# Mutating a nanobody against a glutaredoxin family protein

The target is a glutaredoxin family protein from Weissella viridescens, or possibly one domain of it: MEVTVYSKNNCGKCSFVKNNLKQFGVDFKEINVDEDDKERAKLNAKGISSMPYVEYEGGSFTGVDIIGLKAIKELANDL

The starting nanobody and first working design, numbered sequentially along its chain, is: QVQLQESGGGLVQPGGSLRLSCAASGSAISDYNMGWYRQPPGKQREWVATIFQDGDIVYADSVKGRFAISRDNAKNTVYLQMNDLKPEDTAVYYCNAQRDDRESWGQGTQVTVSS

Predicted structure:
């Protein structure tokens, strides 16, 4: 399962989400949109301007979404 | 490096209230995600509440509506107001400060809810 976390600089919520995924033992790719104008533009085209933004096989969410984080944990544990 | 010390734990009857405090030193708490975790007897430590650097707050479902996290940046202190306490709230409560990939933990304060 591939999980992508889009983040920005100085983002406490981004850190919280990443630490939760680490505690779940979930590998993830991080894309910092303050360091990647191409990726920021792709998110803006989708109407996404708020970080963190998390994508996984089961869906996506913005911000701190406890239900979404649990869903990722459960999908990872089904392996 | 931030150092954390919890206080305010104790023995309380079901339905009672306690207010936990977490005094921080070494760094300003406004630079951190500040949180409370708890470890019930024989169980793994579980997340309770977080107040983010920007002031937004999230709670675990089990405590939502009963617990309130707050901070006082001038006193460099985080609080957890715990109301309508239940036996399942019995645990060692830990204060946590998180910044980037770093975490700091207090030593914990015991809360026991028993009739």
């Amino acid at each position: 399962m591939e999980v992508t976390v889009y983040s920005k600089n100085n983002c406490g919520k981004c850190s919280f989400v990443k630490n939760n995924l680490k505690q779940f033992g979930v590998d993830f790719k991080e894309i910092n949109v303050d360091e990647d104008d191409k990726e920021r533009a792709k998110l803006n085209a989708k109407g996404i301007s708020s970080m963190p933004y998390v994508e996984y096989e089961g869906g996506s969410f913005t911000g701190v979404d406890i239900i979404g984080l649990k869903a990722i944990k459960e999908l990872a544990n089904d392996l | 490096q931030v150092q954390l010390q919890e206080s305010g734990g104790g023995l309380v009857q079901p339905g009672g209230s306690l207010r936990l405090s977490c005094a921080a030193s070494g760094s300003a708490i406004s630079d951190y995600n500040m949180g409370w975790y708890r470890q019930p007897p024989g169980k793994q430590r579980e997340w309770v509440a977080t107040i983010f650097q920007d002031g937004d707050i999230v709670y675990a479902d089990s405590v939502k509506g009963r617990f309130a996290i707050s901070r006082d940046n001038a006193k460099n202190t985080v609080y957890l107001q715990m109301n309508d306490l239940k036996p399942e709230d019995t645990a060692v409560y830990y204060c946590n400060a998180q910044r980037d990939d770093r975490e700091s933990w207090g030593q914990g304060t015991q809360v026991t809810v028993s009739s």

Nothing here was measured; every structure and outcome is a computed prediction.

Mutant 1. T50K and F52Y both lie in CDR2. T50 rests against the target's F16, and F52 against its K13, F16 and V64. Does the pair improve binding? Prediction: no, binding stays about the same, so neither mutation is kept. The nanobody shifts, with K50 against F16 and Y52 reaching only K13 and V64. New contacts with the target's I66 and N10 may offset lost hydrogen bonds to its G12 and S15.

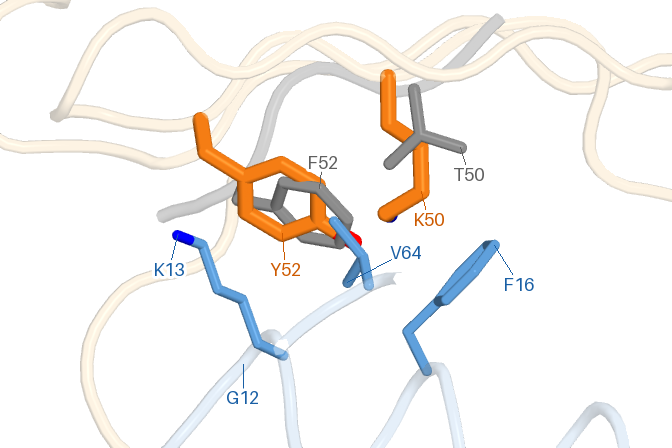
T50K and F52Y with target G12, K13, F16 and V64; in close-ups, old side chains are gray, new ones orange and target residues blue. These views use one predicted model apiece and draw its polar contacts as dashes; the text follows the consensus of the predictions, so the two can differ.

Mutant 2. E103L changes a CDR3 glutamate that only grazes the target's N19 and Q23. Is this mutant at least as good as the working design? Prediction: yes, it surpasses it, and E103L is carried forward. L103 merely brushes N19, so the contacts do not explain the gain. Shedding a charge at the rim of the interface may help.

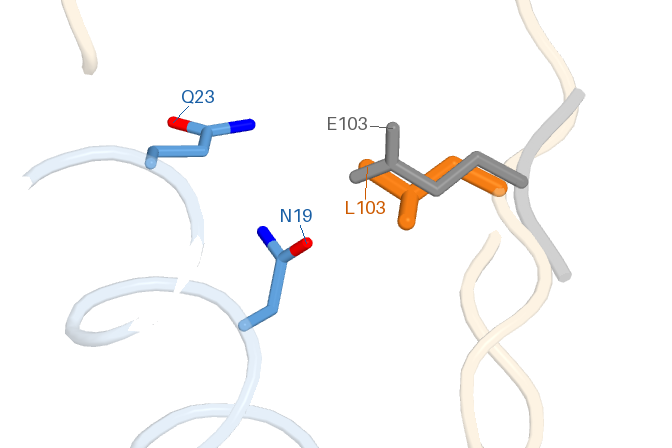
E103L with target N19 and Q23.

Mutant 3. D31Y replaces a CDR1 aspartate that has no lasting contact with the target. Is it a gain or a loss for binding? Prediction: seemingly neither, and the working design stands. Y31 also stays clear of the target, which probably explains the tie. A salt bridge appears between framework D61 and the target's K70, without evident benefit.

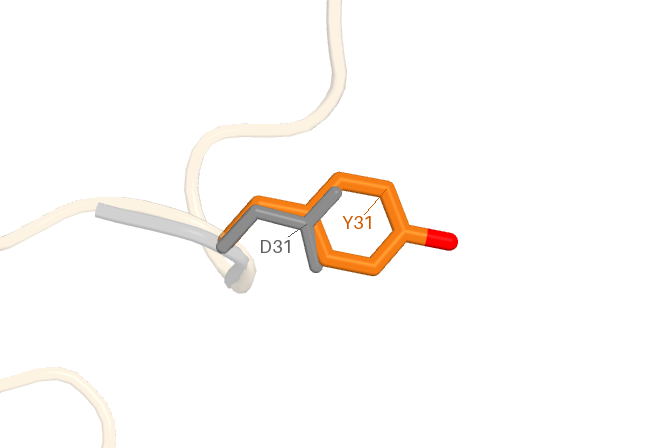
D31Y, with no target residue near enough to draw.

Mutant 4. N33L changes a CDR1 residue that touches the target's G12 and hydrogen-bonds to its backbone. F52E puts an acid in place of the ring lying against the target's K13, F16 and V64. Would you agree that this makes a better binder? Prediction: disagree, it binds far worse and is dropped. No reliable binding arrangement emerges. Burying a charge on a greasy patch could be costly, as could losing the hydrogen bond, but the two cannot be separated.

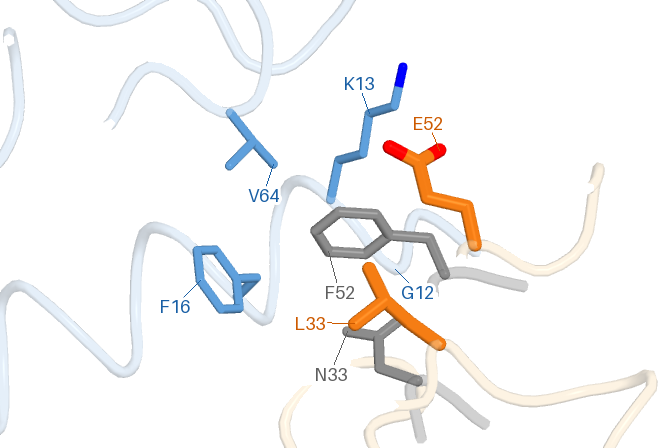
N33L and F52E with target G12, K13, F16 and V64.

Mutant 5. F52V alone swaps that same ring for a small, branched hydrophobic side chain. How does it compare with the working design? Prediction: it probably underperforms, so F52 stays. V52 touches the target's G12 and K13 but no longer F16 or V64, and the binder's Q53 and Q98 lose hydrogen bonds to the target backbone. New contacts, including the binder's V58 against F16, do not make up for this. Valine seems too short to span the patch.

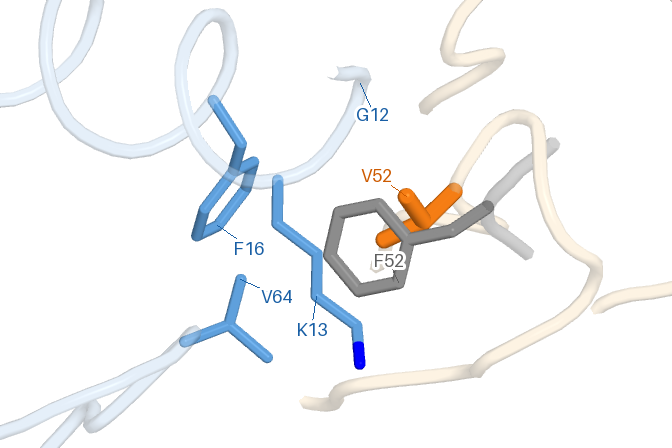
F52V with target G12, K13, F16 and V64.

Mutant 6. F52Y, now by itself, adds a hydroxyl to the ring facing the target's K13, F16 and V64. Does binding go up? Prediction: no, it falls sharply, and the mutation is discarded. The model cannot place the nanobody with confidence. The hydroxyl may not fit this arrangement; mutant 1 tolerated tyrosine, but in a shifted pose and alongside K50 and E103.

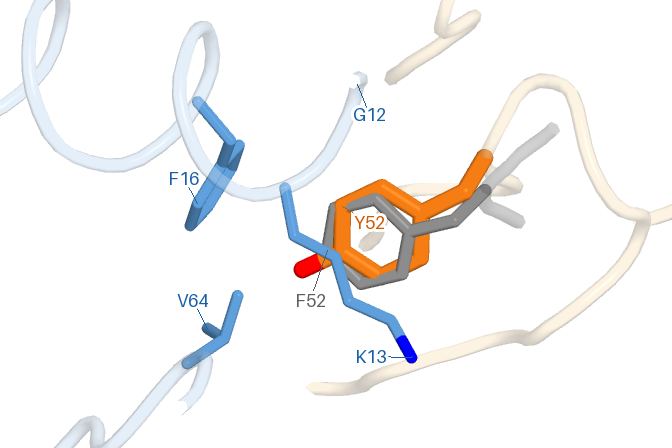
F52Y with target G12, K13, F16 and V64.

Mutant 7. F52Y is paired with L103Y, which changes the CDR3 leucine that brushes the target's N19. Does this mutant at least equal the working design? Prediction: no, it falls far short and is set aside. Again the docking is uncertain. F52Y did as poorly alone, so we learn only that Y103 does not rescue it.

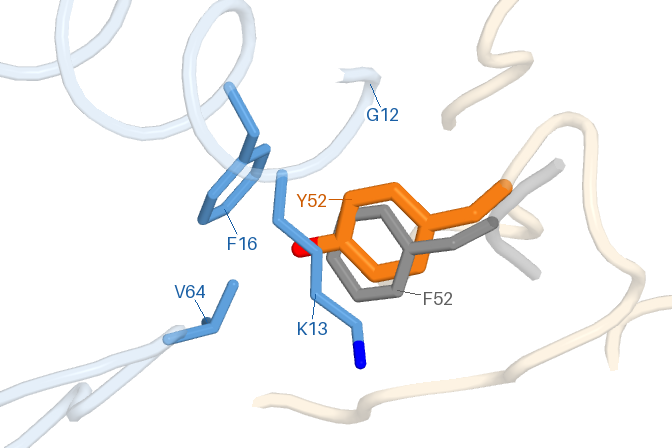
F52Y with target G12, K13, F16 and V64.

Mutant 8. F52G removes the CDR2 ring, D54I replaces a CDR2 aspartate salt-bridged to the target's K13, and D101N neutralizes a CDR3 residue just within reach of its K22. Is that a gain or a loss? Prediction: seemingly a large loss, and none is kept. No trustworthy complex forms. Plausibly, K13 is left without both the ring along its hydrocarbon stem and a charge partner at its tip.

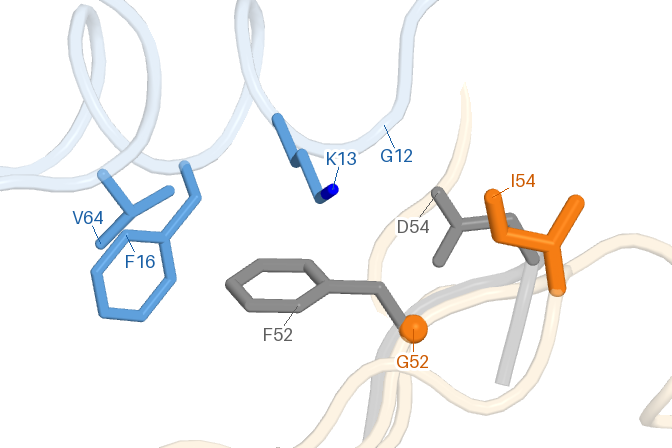
F52G and D54I, overlaid on the earlier design's pose, with target G12, K13, F16 and V64.

Mutant 9. A28I changes a CDR1 residue that stays off the target, while T50V changes the threonine against the target's F16. Would you call this a better binder? Prediction: yes, it binds better, and both mutations join the working design. I28 still makes no regular contact. V50 stays against F16, joined by the binder's V58, while framework R45 (through its backbone) and W47 hydrogen-bond to the target's Q23 and N20, respectively. Trading a hydroxyl for a methyl should suit an aromatic neighbor, though T50V is never tested alone.

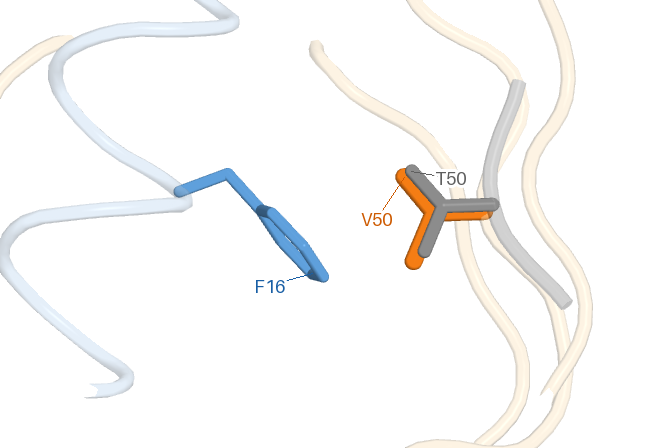
T50V with target F16.

Mutant 10. F52P replaces the ring against the target's K13, F16 and V64, and D100I changes a CDR3 residue whose backbone hydrogen-bonds to the target's S15. How does this mutant measure up? Prediction: it probably underperforms by a wide margin, so the working design is unchanged. Its position on the target is unresolved. Proline lacks the ring's reach and may distort CDR2, though D100I could contribute too.

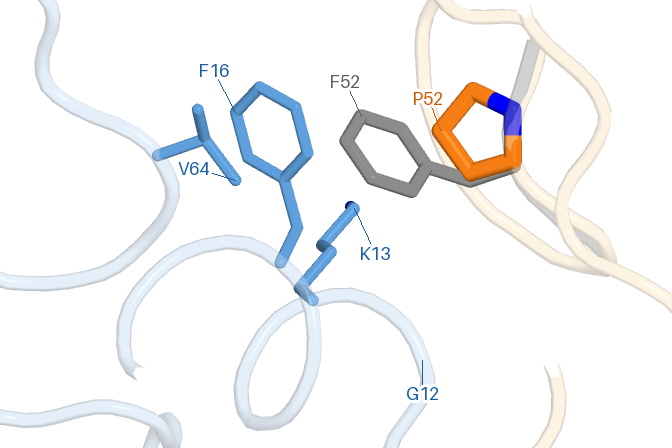
F52P, overlaid on the earlier design's pose, with target G12, K13, F16 and V64.

Mutant 11. D31Y, at the CDR1 position clear of the target, comes with Q98F in CDR3. Q98 touches the target's S15 and hydrogen-bonds to its backbone. Do they strengthen binding? Prediction: yes, binding goes up, and both are carried forward. Y31 remains uninvolved, while F98 lies over the target's G12. The binder's D101 gains hydrogen bonds to S15 and its V58 reaches the target's I66, although its N33 and Q53 lose their bonds to G12. Glycine leaves a helix surface exposed, which may suit a flat ring. D31Y alone was neutral in an earlier design, so Q98F is the likelier cause.

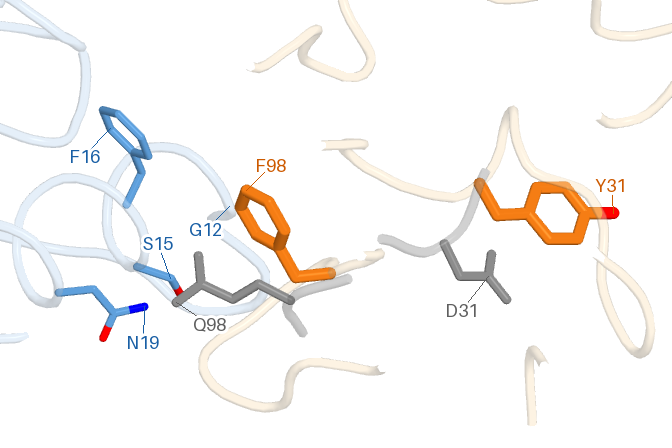
Q98F and D31Y with target G12, S15, F16 and N19.

Mutant 12. V50G removes the side chain against the target's F16, D54E lengthens the acid paired with its K13, and F98L replaces the ring over its G12. Does the mutant hold level with the working design? Prediction: no, it falls well short and is dropped. The pose shifts, and G50 loses touch with the target. E54 lies along the target's C11, G12 and K13, with hydrogen bonds to the backbone in place of the salt bridge. L98 moves to the target's S15, F16 and N19. The binder's R45, W47 and V58 lose the contacts gained in mutant 9, suggesting that the new contacts come at the price of a poorer overall fit.

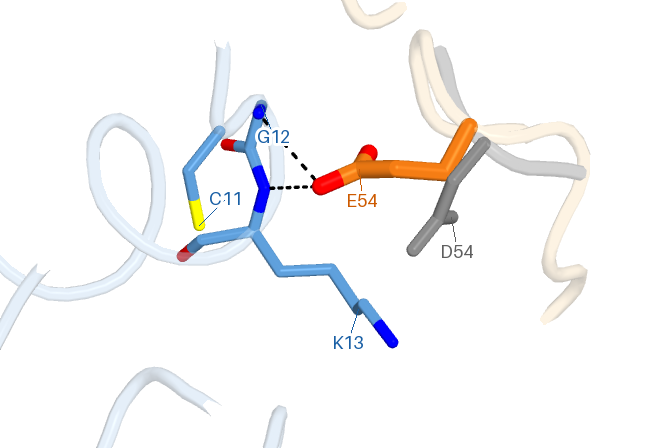
D54E, with the old binder overlaid on the new pose, and target C11, G12 and K13.

Mutant 13. F98V shrinks the side chain over the target's G12, and D100H changes the residue whose backbone bonds to its S15. Does binding gain or lose? Prediction: it seemingly loses heavily, and neither mutation is kept. V98 only skims S15, while H100 touches and hydrogen-bonds to the target's N10. The binder's N33 regains G12, but its V58 loses the target's I66 and its D101 loses a backbone bond to S15. Valine may cover too little of the helix, though histidine could also be pulling CDR3 out of place.

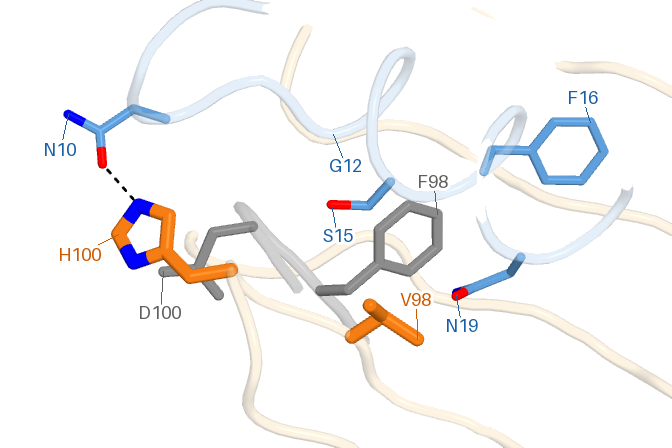
D100H and F98V with target N10, G12, S15, F16 and N19.

Mutant 14. N33S and L103P change residues that now only graze the target's G12 and N19, respectively. D56Q neutralizes a CDR2 aspartate that leans on the target's K13 and forms a salt bridge with it. Would you agree that this mutant binds better? Prediction: agree, it does, and all three enter the working design. S33 and P103 sit clear of the target, and the binder's V58 loses the target's F16 and V64. Q56 hydrogen-bonds to K13 and to the backbone of V64. With the binder's D54 still supplying a charge, a longer amide may be more useful than another acid, but no mutant isolates it.

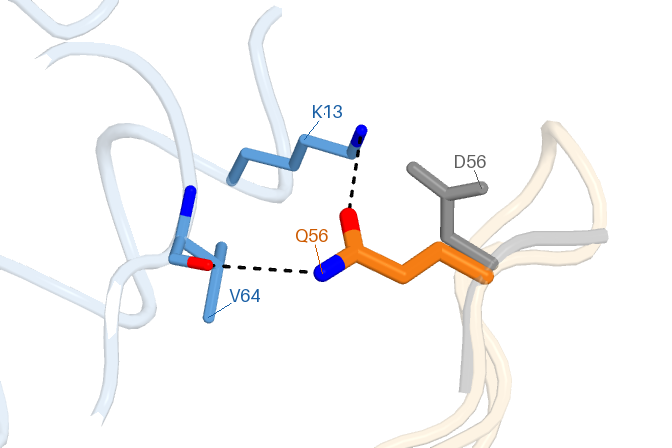
D56Q with target K13 and V64.

Mutant 15. F52I and F98I replace the rings against the target's K13, F16 and V64 and over its G12. How does isoleucine compare? Prediction: the mutant probably does far worse, so both rings stay. The model finds no convincing placement. Isoleucine is hydrophobic too, which suggests that size and flat shape matter at one or both positions.

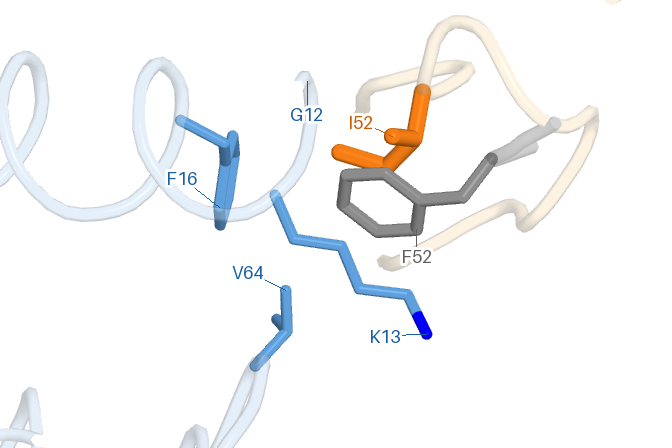
F52I with target G12, K13, F16 and V64.

Mutant 16. D54L replaces the acid paired with the target's K13. In CDR3, R99W changes a residue bonded backbone to backbone with the target's C11 and G12, and D101N changes one that now hydrogen-bonds to its S15 and forms a salt bridge with its K18. Does binding improve? Prediction: no, it is much worse, and all three are discarded. No dependable pose is found. Removing the acids that face K13 and K18 is a plausible cause, though the bulky tryptophan may also disturb the loop.

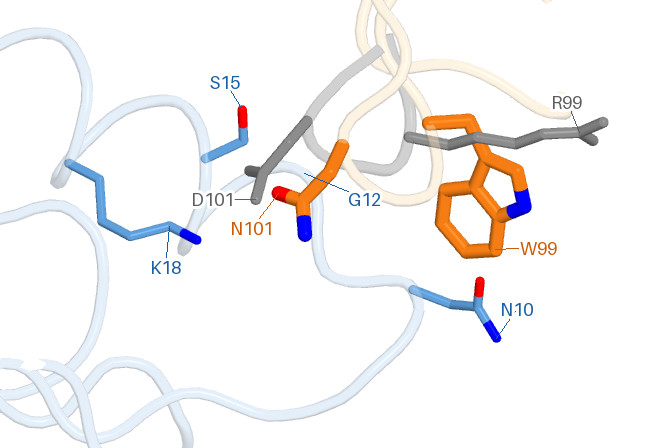
R99W and D101N, overlaid on the earlier design's pose, with target N10, G12, S15 and K18.

Mutant 17. F52S replaces the CDR2 ring with a small polar group, V58Y enlarges the CDR2 residue against the target's I66, and D101L replaces the partner of its S15 and K18. Is this at least a match for the working design? Prediction: no, it falls far below and is not kept. The complex is too uncertain to read. Lost hydrophobic cover, crowding and a missing salt bridge could each play a part.

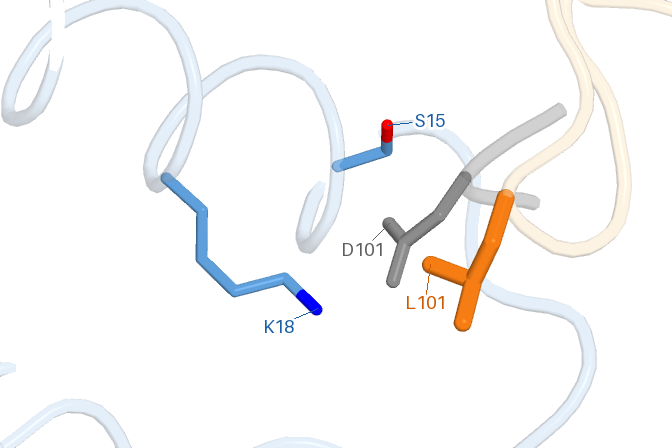
D101L, overlaid on the earlier design's pose, with target S15 and K18.

The best design overall is mutant 14, which carries A28I, D31Y, N33S, T50V, D56Q, Q98F and E103P. Its interface is confidently modelled, and it is predicted to bind far better than the start. Its sequence is: QVQLQESGGGLVQPGGSLRLSCAASGSIISYYSMGWYRQPPGKQREWVAVIFQDGQIVYADSVKGRFAISRDNAKNTVYLQMNDLKPEDTAVYYCNAFRDDRPSWGQGTQVTVSS

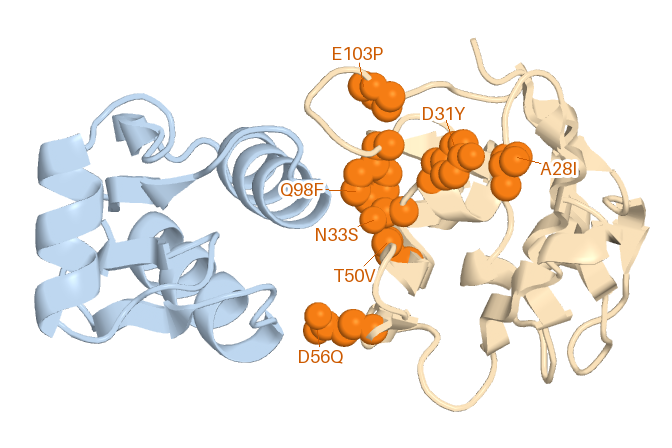
The final complex, with the target pale blue, the binder pale orange and side chains that differ from the start as orange spheres.

What does this target want from a binder? The predictions favor hydrophobic cover over its F16, V64 and I66, supplied by the binder's W47, V50, F52 and V58. Phenylalanine at 52 has the strongest support, as no mutant replacing it comes out ahead. They also favor a flat ring at 98 over the target's G12, although that evidence comes from combined mutations.

Around this core, the predictions favor polar partners. The binder's D54, D61 and D101 pair with the target's K13, K70 and K18, respectively, and its Q56 links K13 to the backbone of V64. The backbone of binder residues 99 and 100 holds the target's C11, G12 and S15, while framework R45 and W47 bond to its Q23 and N20. Binder positions 28, 31, 33 and 103 end up with little or no contact and appear more permissive.

The changes to avoid, on these predictions, are smaller, polar or charged residues at 52, and tyrosine there unless the pose can adjust. Less certainly, because they were tested only in combination, avoid glycine at 50, aliphatic residues at 98, and replacing the aspartates at 54, 100 and 101.